Biochemist: The target is a protein from Pseudomonadota containing an alkaline proteinase inhibitor/outer membrane lipoprotein Omp19 domain, and the binder is a nanobody.

Target sequence: MPTDAWVGQWNGPEGTFLKVAGSHGTYDLTLSNLDGPRSFKGTADGDTIRFERDGKPQVLRATNGEGTGMKWLADKTECLVVAPGEGFCRE

Starting nanobody: QVQLVESGGGLVRTGGSLRLSCAASGSLSEDSLFKWYRQAPGLQREWIATIYRRRSNKYASSVEGRFTGSRENEETVYLYLNNLEPEDTAVYYCEVRNIITGDSYWGQGTQVTVSS

Structure prediction before any mutation:
Amino acid sequence: MPTDAWVGQWNGPEGTFLKVAGSHGTYDLTLSNLDGPRSFKGTADGDTIRFERDGKPQVLRATNGEGTGMKWLADKTECLVVAPGEGFCRE
Amino acid sequence: QVQLVESGGGLVRTGGSLRLSCAASGSLSEDSLFKWYRQAPGLQREWIATIYRRRSNKYASSVEGRFTGSRENEETVYLYLNNLEPEDTAVYYCEVRNIITGDSYWGQGTQVTVSS
Repeated sequence: MPTDAWVGQWNGPEGTFLKVAGSHGTYDLTLSNLDGPRSFKGTADGDTIRFERDGKPQVLRATNGEGTGMKWLADKTECLVVAPGEGFCRE
Repeated sequence: QVQLVESGGGLVRTGGSLRLSCAASGSLSEDSLFKWYRQAPGLQREWIATIYRRRSNKYASSVEGRFTGSRENEETVYLYLNNLEPEDTAVYYCEVRNIITGDSYWGQGTQVTVSS
């Protein structure tokens, strides 16, 4: 599964992070924003991970720092994003 | 444009307490957070606290256990200074930072003076 490579921690600004755990297309996501951490179950769909948040479908995608829309991540090269302004990077 | 005003500083004896306020003009997005800093004479500005929306605040080790931050509402935060020591004498500043745009705004500071 291409998304098995995403396992680990991805960092955002000011202590925000996304932790991806699991394997073989089934993942536990810990998404910690300014309101604190929340856990979600994710399922691989090609080169994405799909999950549900507050009754709405969400899609986690790979991108570069500019693709996050976030100033302090713009120079990163290895990032995951849920939506513009909700991104996390490791490189 | 956001303008910040700190208030609540003053002269207090060792062991005393103060409450500092930081109030922003206008609305802040939910992607903004407040930070507290201080600058003693001749020293560099030192981060001391980060005030989150709904998660636990963070504190510098030099003030943890003595200082407590709280949020009054979206535009106003407090910093409670307890068990003050002469080493806490400084100008205290607040910053609002937007984690998406990178915009950062600072207040003018409020003086805290702790006498022995």

Where is the site?

Structural biologist: It lies mostly on loops. Target Pro13, Leu34, Met70, Trp72 and Pro84 offer nonpolar surface, alongside acidic Glu14 and Asp35 and basic Lys71. Numbering is sequential along each chain, with no antibody scheme. Every structure and outcome here is a model's prediction rather than an experimental finding. Each variant is built from, and compared with, the best nanobody so far, called the reference.

Biochemist: Does p.Ser56Pro improve recognition of the target?

Structural biologist: No, predicted recognition is essentially unaffected. Neither serine nor proline at this CDR2 position makes a lasting contact with the target, and the starting design remains the reference.

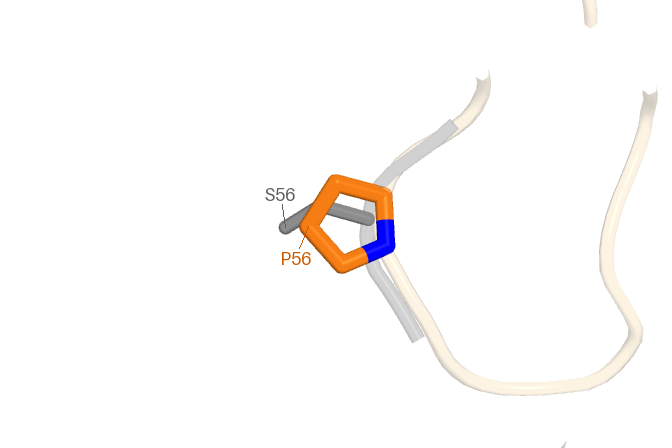
Close-up of p.Ser56Pro, with the old side chain gray and the new one orange; target residues, otherwise blue, are too distant to appear. The close-ups each come from a single predicted structure, whose polar contacts are dashed; the text counts only contacts that most of the models share.

Biochemist: Would p.Asp31His with p.Gly102Ala bind less well than the reference?

Structural biologist: No, it is predicted to bind better. In CDR1, Asp31 only grazes target Leu34, whereas histidine rests against target Pro84. In CDR3, alanine's methyl group meets target Lys71 and Trp72, which glycine hardly reaches. Either gain in packing could be responsible, and both mutations enter the reference.

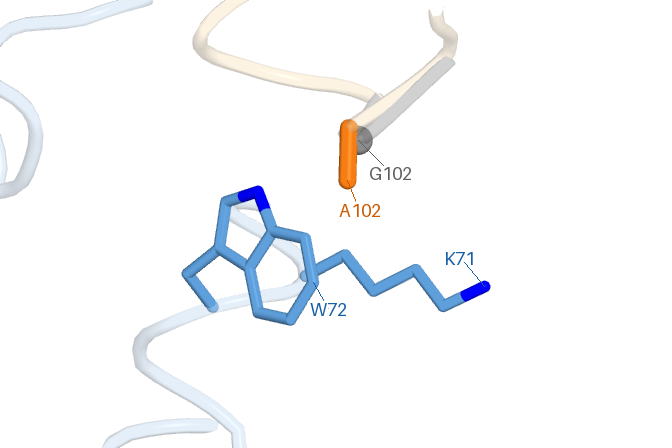
Binder p.Gly102Ala beside target Lys71 and Trp72.

Biochemist: In what direction, if any, would p.Ile99Leu move binding?

Structural biologist: Predicted binding stays put. This CDR3 side chain keeps target Glu14 and Leu34 while trading Gly85 for Pro13 and Met70. The two hydrophobic isomers seem to serve about equally, so Ile99 stays.

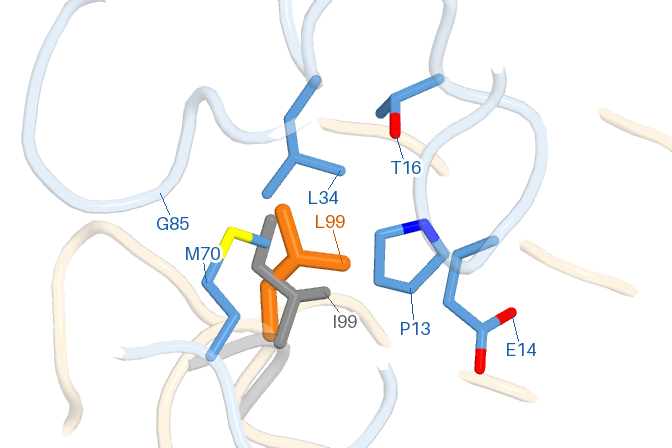
Binder p.Ile99Leu among target Pro13, Glu14, Leu34, Met70 and Gly85.

Biochemist: Does p.Leu33Phe with p.Arg55Pro confer improved recognition?

Structural biologist: Yes, modelled recognition improves. In CDR1, Leu33 packs against target Glu14 alone, while the larger phenylalanine ring also reaches Leu34 and Trp72. In CDR2, proline gives up Arg55's contacts, including hydrogen bonds to target Ser32 and Asn33, but binder Arg53 and Arg54 gain backbone hydrogen bonds to target Leu34. Binder Arg97 exchanges its salt bridge with target Glu14 for packing against Trp72. Fuller packing or a better-seated loop could explain the gain, and both mutations carry forward.

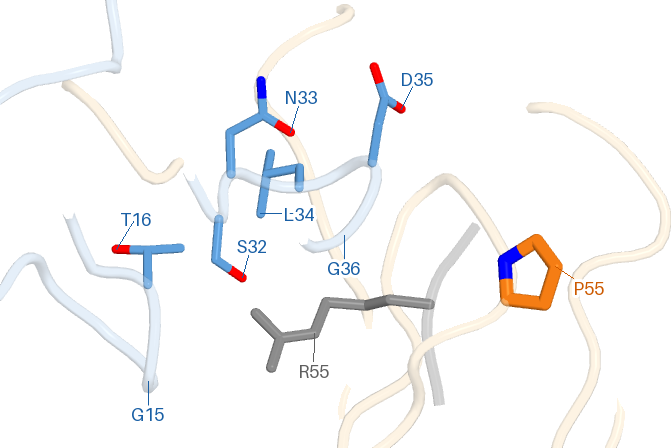
Binder p.Arg55Pro with target Gly15, Thr16 and Ser32 through Gly36.

Biochemist: Would p.Ser32Thr with p.Arg53Leu bind less well than this reference?

Structural biologist: Yes, far less well by prediction. Binder position 32 only brushes target Leu34 either way. Leucine at 53 preserves the backbone hydrogen bond but cannot replace arginine's salt bridge to target Asp35. That is the likeliest cost, although the pair does not isolate it.

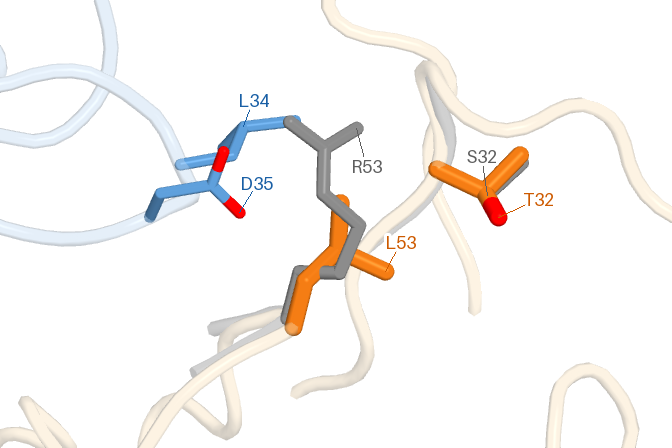
Binder p.Arg53Leu and p.Ser32Thr near target Leu34 and Asp35.

Biochemist: Which way, if any, would p.His31Leu with p.Tyr52Leu move binding?

Structural biologist: Sharply downward in the model. Leu31 largely loses histidine's contact with target Pro84. In CDR2, Leu52 still meets target Leu34 but lacks tyrosine's ring and its hydrogen bond to the backbone of target Glu14. Either mutation could contribute.

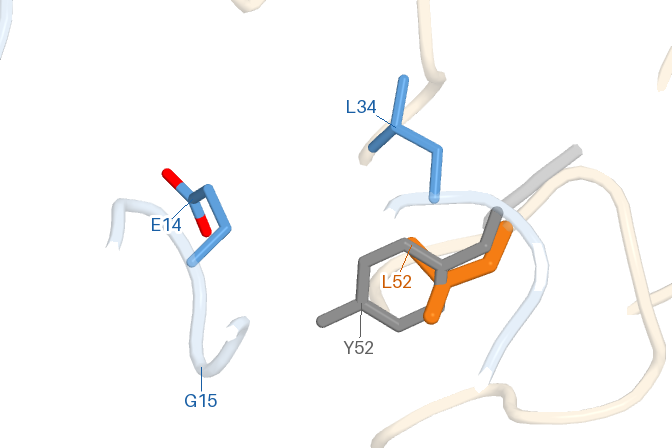
Binder p.Tyr52Leu beside target Glu14, Gly15 and Leu34.

Biochemist: Does p.Phe33His with p.Tyr52Val improve recognition?

Structural biologist: No, predicted recognition worsens greatly. The variant cannot be placed reliably on the target, so contacts offer no explanation. Both original rings lie against target Leu34, and a more polar ring plus a short side chain may cover it poorly.

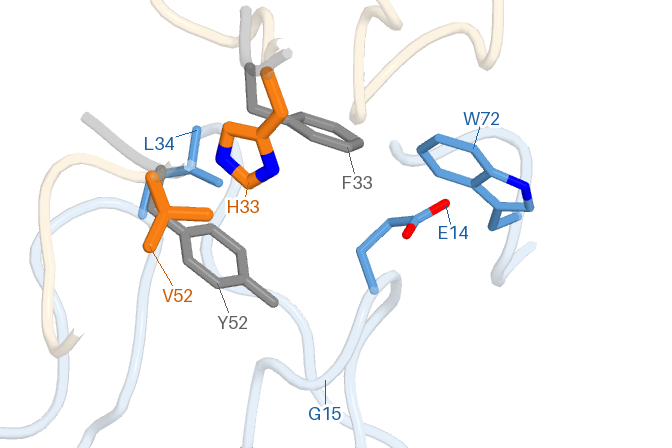
Binder p.Phe33His and p.Tyr52Val, overlaid on the reference pose, with target Glu14, Gly15, Leu34 and Trp72.

Biochemist: Would p.Arg54Tyr with p.Ile99Lys bind less well?

Structural biologist: Yes, it is expected to bind much less well. Tyr54 stays against target Asp35, but its backbone bond to target Leu34 goes, as does binder Arg53's salt bridge. Lys99 brings a charge among nonpolar target Pro13, Leu34 and Met70. Positive charge thus leaves an acidic neighbourhood and enters a greasy one, and either change could hurt.

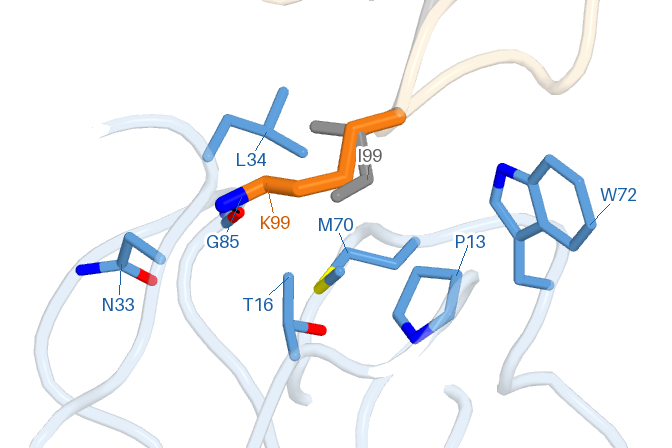
Binder p.Ile99Lys among target Pro13, Leu34, Met70 and Trp72.

Biochemist: In what direction, if any, would p.Ile100Val shift binding?

Structural biologist: Neither way, as computed. The shorter CDR3 side chain loses packing against target Pro84 and Gly85, while the backbone hydrogen bond to target Lys71 survives. That packing appears dispensable, but with no gain, the reference keeps Ile100.

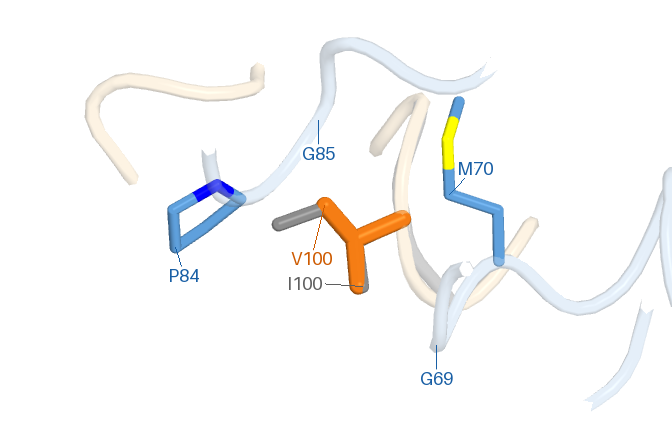
Binder p.Ile100Val near target Gly69, Met70, Pro84 and Gly85.

Biochemist: Does p.Phe33Ile with p.Tyr52Trp give better recognition?

Structural biologist: No, it is predicted to be far worse. Ile33 falls short of target Trp72. Trp52 lies against target Thr16 and Leu34 but makes no hydrogen bond to the Glu14 backbone. Binder Arg97 regains its salt bridge to target Glu14, apparently without compensating.

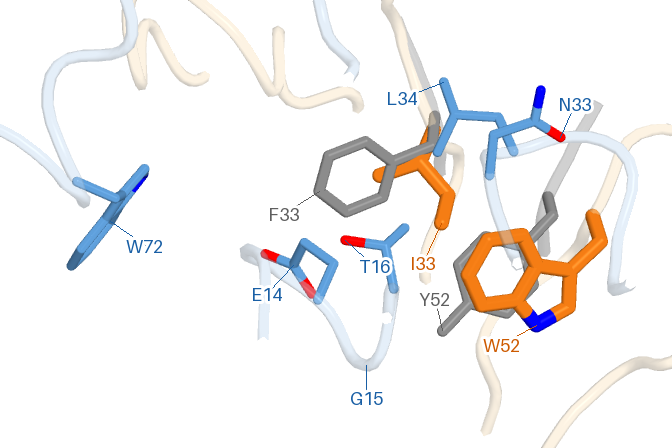
Binder p.Tyr52Trp and p.Phe33Ile with target Glu14, Thr16, Leu34 and Trp72.

Biochemist: Would the p.Glu30Arg variant bind less well than the reference?

Structural biologist: Yes, less well in the model. Glu30 in CDR1 has no persistent target contact, and arginine merely skims target Leu34. Elsewhere, binder Arg54 loses its backbone bond, and CDR3 contacts with target Trp72 rearrange. The effect may be indirect, since local contacts do not explain it.

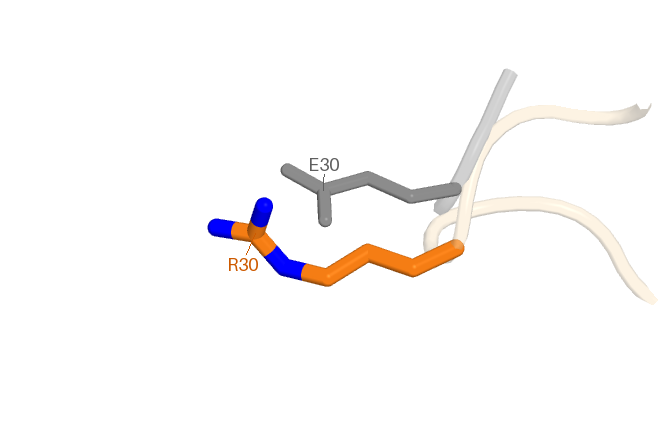
Binder p.Glu30Arg, with no target residue near enough to draw.

Biochemist: Where, if anywhere, would p.Arg53His with p.Ile99Val take binding?

Structural biologist: Downward, by prediction. His53 touches target Asp35 without forming a salt bridge. The smaller Val99 keeps target Pro13 and gains a backbone hydrogen bond to Trp72, but stops packing against Leu34 and Trp72. Lost charge pairing and thinner packing are both plausible causes.

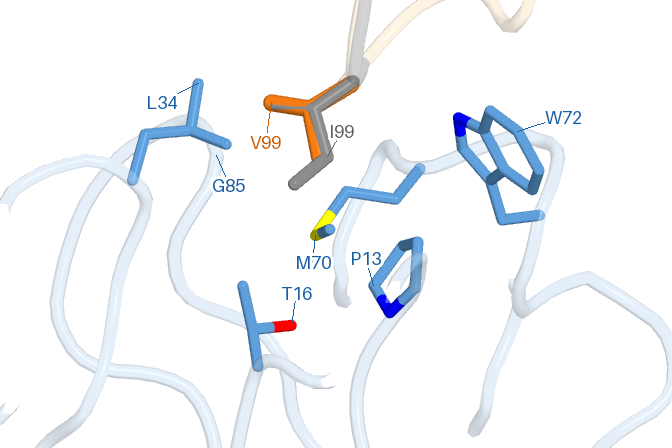
Binder p.Ile99Val among target Pro13, Leu34, Met70 and Trp72.

Biochemist: Does p.Thr50Asp with p.Ile99Leu improve recognition?

Structural biologist: No, computed recognition worsens. Thr50 in CDR2 scarcely meets target Glu14, and aspartate puts a negative charge close to that carboxylate. Binder Tyr52 also loses its hydrogen bond there. Leu99 packs broadly and makes little difference alone in an earlier reference, so repulsion is the likelier cause.

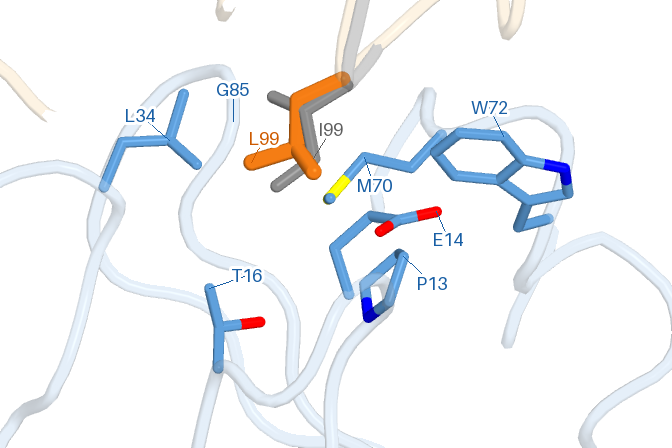
Binder p.Ile99Leu with target Pro13, Glu14, Leu34, Met70 and Trp72.

Biochemist: Would p.Arg97Lys with p.Ala102Gly bind less well?

Structural biologist: Yes, predicted binding is weaker. Lys97 in CDR3 forms a salt bridge with target Glu14 but gives up arginine's packing against Trp72. Gly102 lacks the methyl group that meets target Lys71 and Trp72. Binder Phe33 loses that tryptophan too, suggesting that covering it matters more than an extra salt bridge.

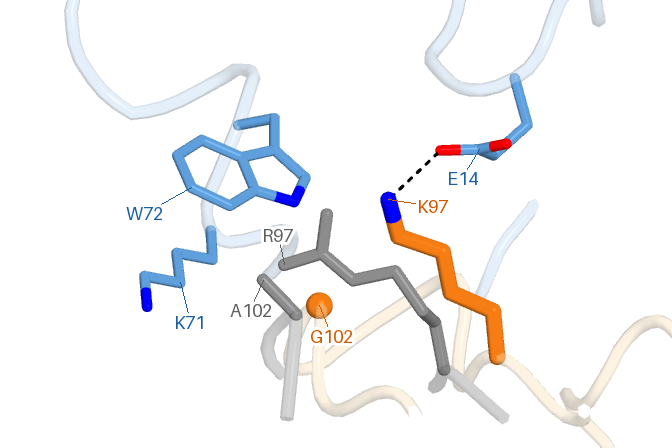
Binder p.Arg97Lys and p.Ala102Gly beside target Glu14, Lys71 and Trp72.

Biochemist: In what direction, if any, would p.Arg54Asp with p.Ala102Val move binding?

Structural biologist: Steeply downward in the prediction. No trustworthy arrangement of the complex emerges, so any reason is conjecture. Asp54 might repel target Asp35, and branched Val102 might crowd target Lys71 and Trp72.

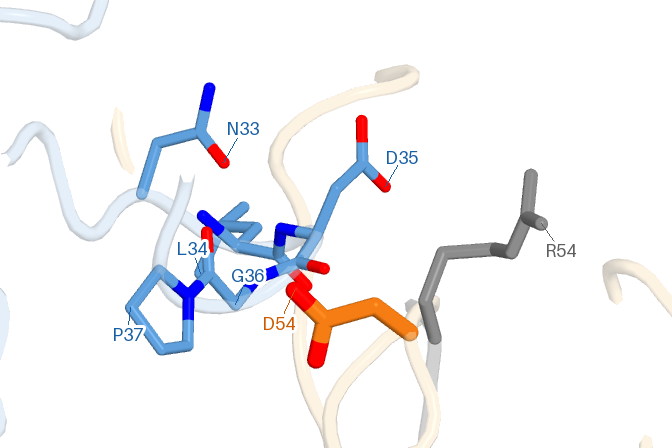
Binder p.Arg54Asp, overlaid on the reference pose, with target Asn33 through Pro37.

Biochemist: Does p.Lys58Asn with p.Thr101Val confer improved recognition?

Structural biologist: No, modelled recognition is far poorer. Lys58 in CDR2 lies against target Gly15, a contact the shorter asparagine loses. Position 101 in CDR3 only grazes target Lys71 either way. Binder Phe33, Arg53 and Arg54 also lose contacts, hinting at a wider shift that cannot be assigned to either mutation.

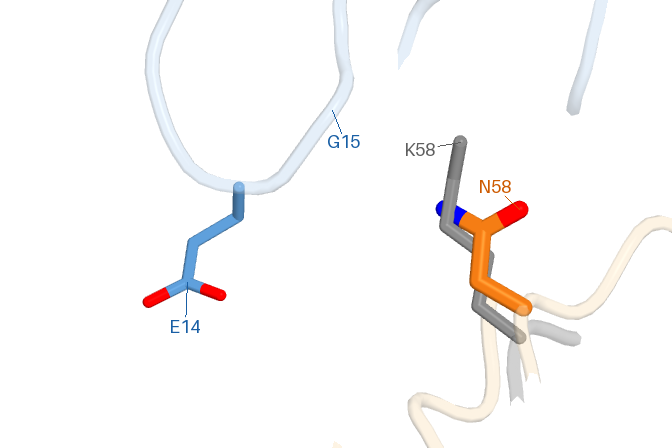
Binder p.Lys58Asn near target Glu14 and Gly15.

Biochemist: Would p.Phe33Met with p.Ile99Phe bind less well?

Structural biologist: No, it is expected to bind about as well. Met33 loses target Trp72, while Phe99 keeps target Pro13, Leu34 and Trp72 and adds Glu14 and Thr16, so the changes may offset each other. Binder Tyr52 trades its hydrogen bond for more packing, suggesting that bond is not essential. The reference is unchanged.

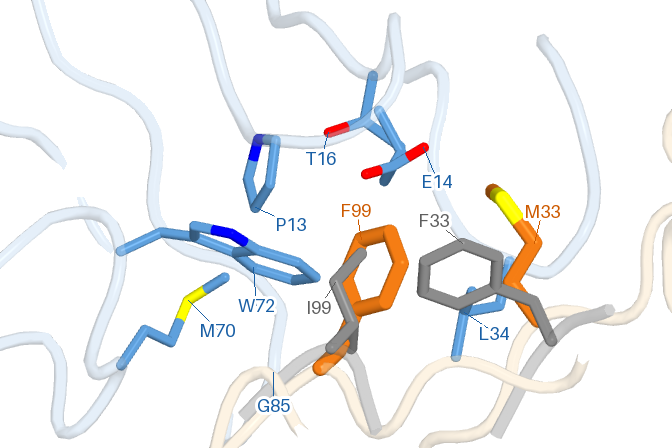
Binder p.Ile99Phe and p.Phe33Met among target Pro13, Glu14, Thr16, Leu34 and Trp72.

Biochemist: Which way, if any, would p.Ser56Pro move binding in the present reference?

Structural biologist: Upward, by prediction, so it is kept. Serine brushes target Asp35, Gly36 and Pro37, and proline brushes only Pro37, so contacts do not explain the gain. The same mutation is neutral in the starting design. Now following binder Pro55, it may help stiffen CDR2 in a suitable shape.

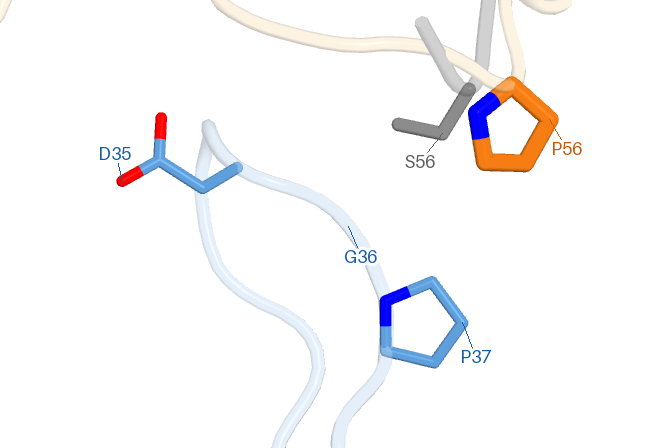
Binder p.Ser56Pro near target Asp35, Gly36 and Pro37.

Biochemist: Which design is best overall?

Structural biologist: This one, carrying p.Asp31His, p.Leu33Phe, p.Arg55Pro, p.Ser56Pro and p.Gly102Ala. It is predicted to bind far better than the start, with a confidently modelled interface.

Final nanobody: QVQLVESGGGLVRTGGSLRLSCAASGSLSEHSFFKWYRQAPGLQREWIATIYRRPPNKYASSVEGRFTGSRENEETVYLYLNNLEPEDTAVYYCEVRNIITADSYWGQGTQVTVSS

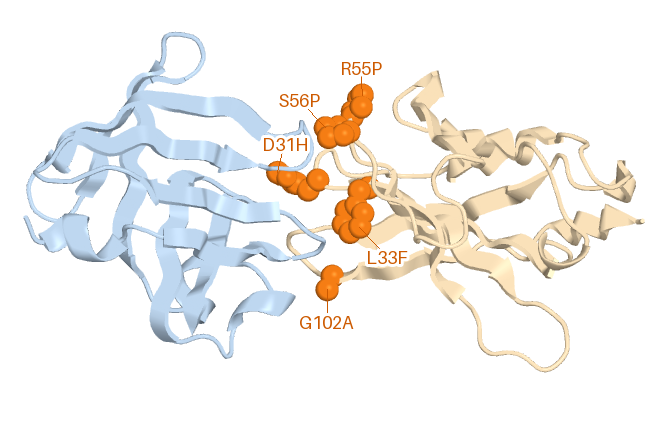
The final complex, with the target pale blue, the binder pale orange and side chains that differ from the start as orange spheres.

Biochemist: What does this target want from a binder?

Structural biologist: The predictions favor nonpolar cover for target Pro13, Leu34 and Trp72. That means sizeable hydrophobic side chains at binder positions 33 and 99, with Arg97 and a small Ala102 against the tryptophan. They favor positive partners for the acids, with binder Lys35 at target Glu14 and binder Arg53 and Arg54 at target Asp35.

Backbone hydrogen bonds join binder positions 53 and 54 to target Leu34, and position 100, either isoleucine or valine, to target Lys71. The preferred binder also keeps Tyr52 against target Glu14 and Leu34, His31 against target Pro84, Lys58 against target Gly15, and prolines at 55 and 56.

The predictions disfavor variants with acids at binder positions 50 or 54, lysine or valine at 99, arginine at 30, or replacements for Tyr52 or Arg53. Most of this evidence comes from paired mutations, so the overall pattern is firmer than the role of any single residue.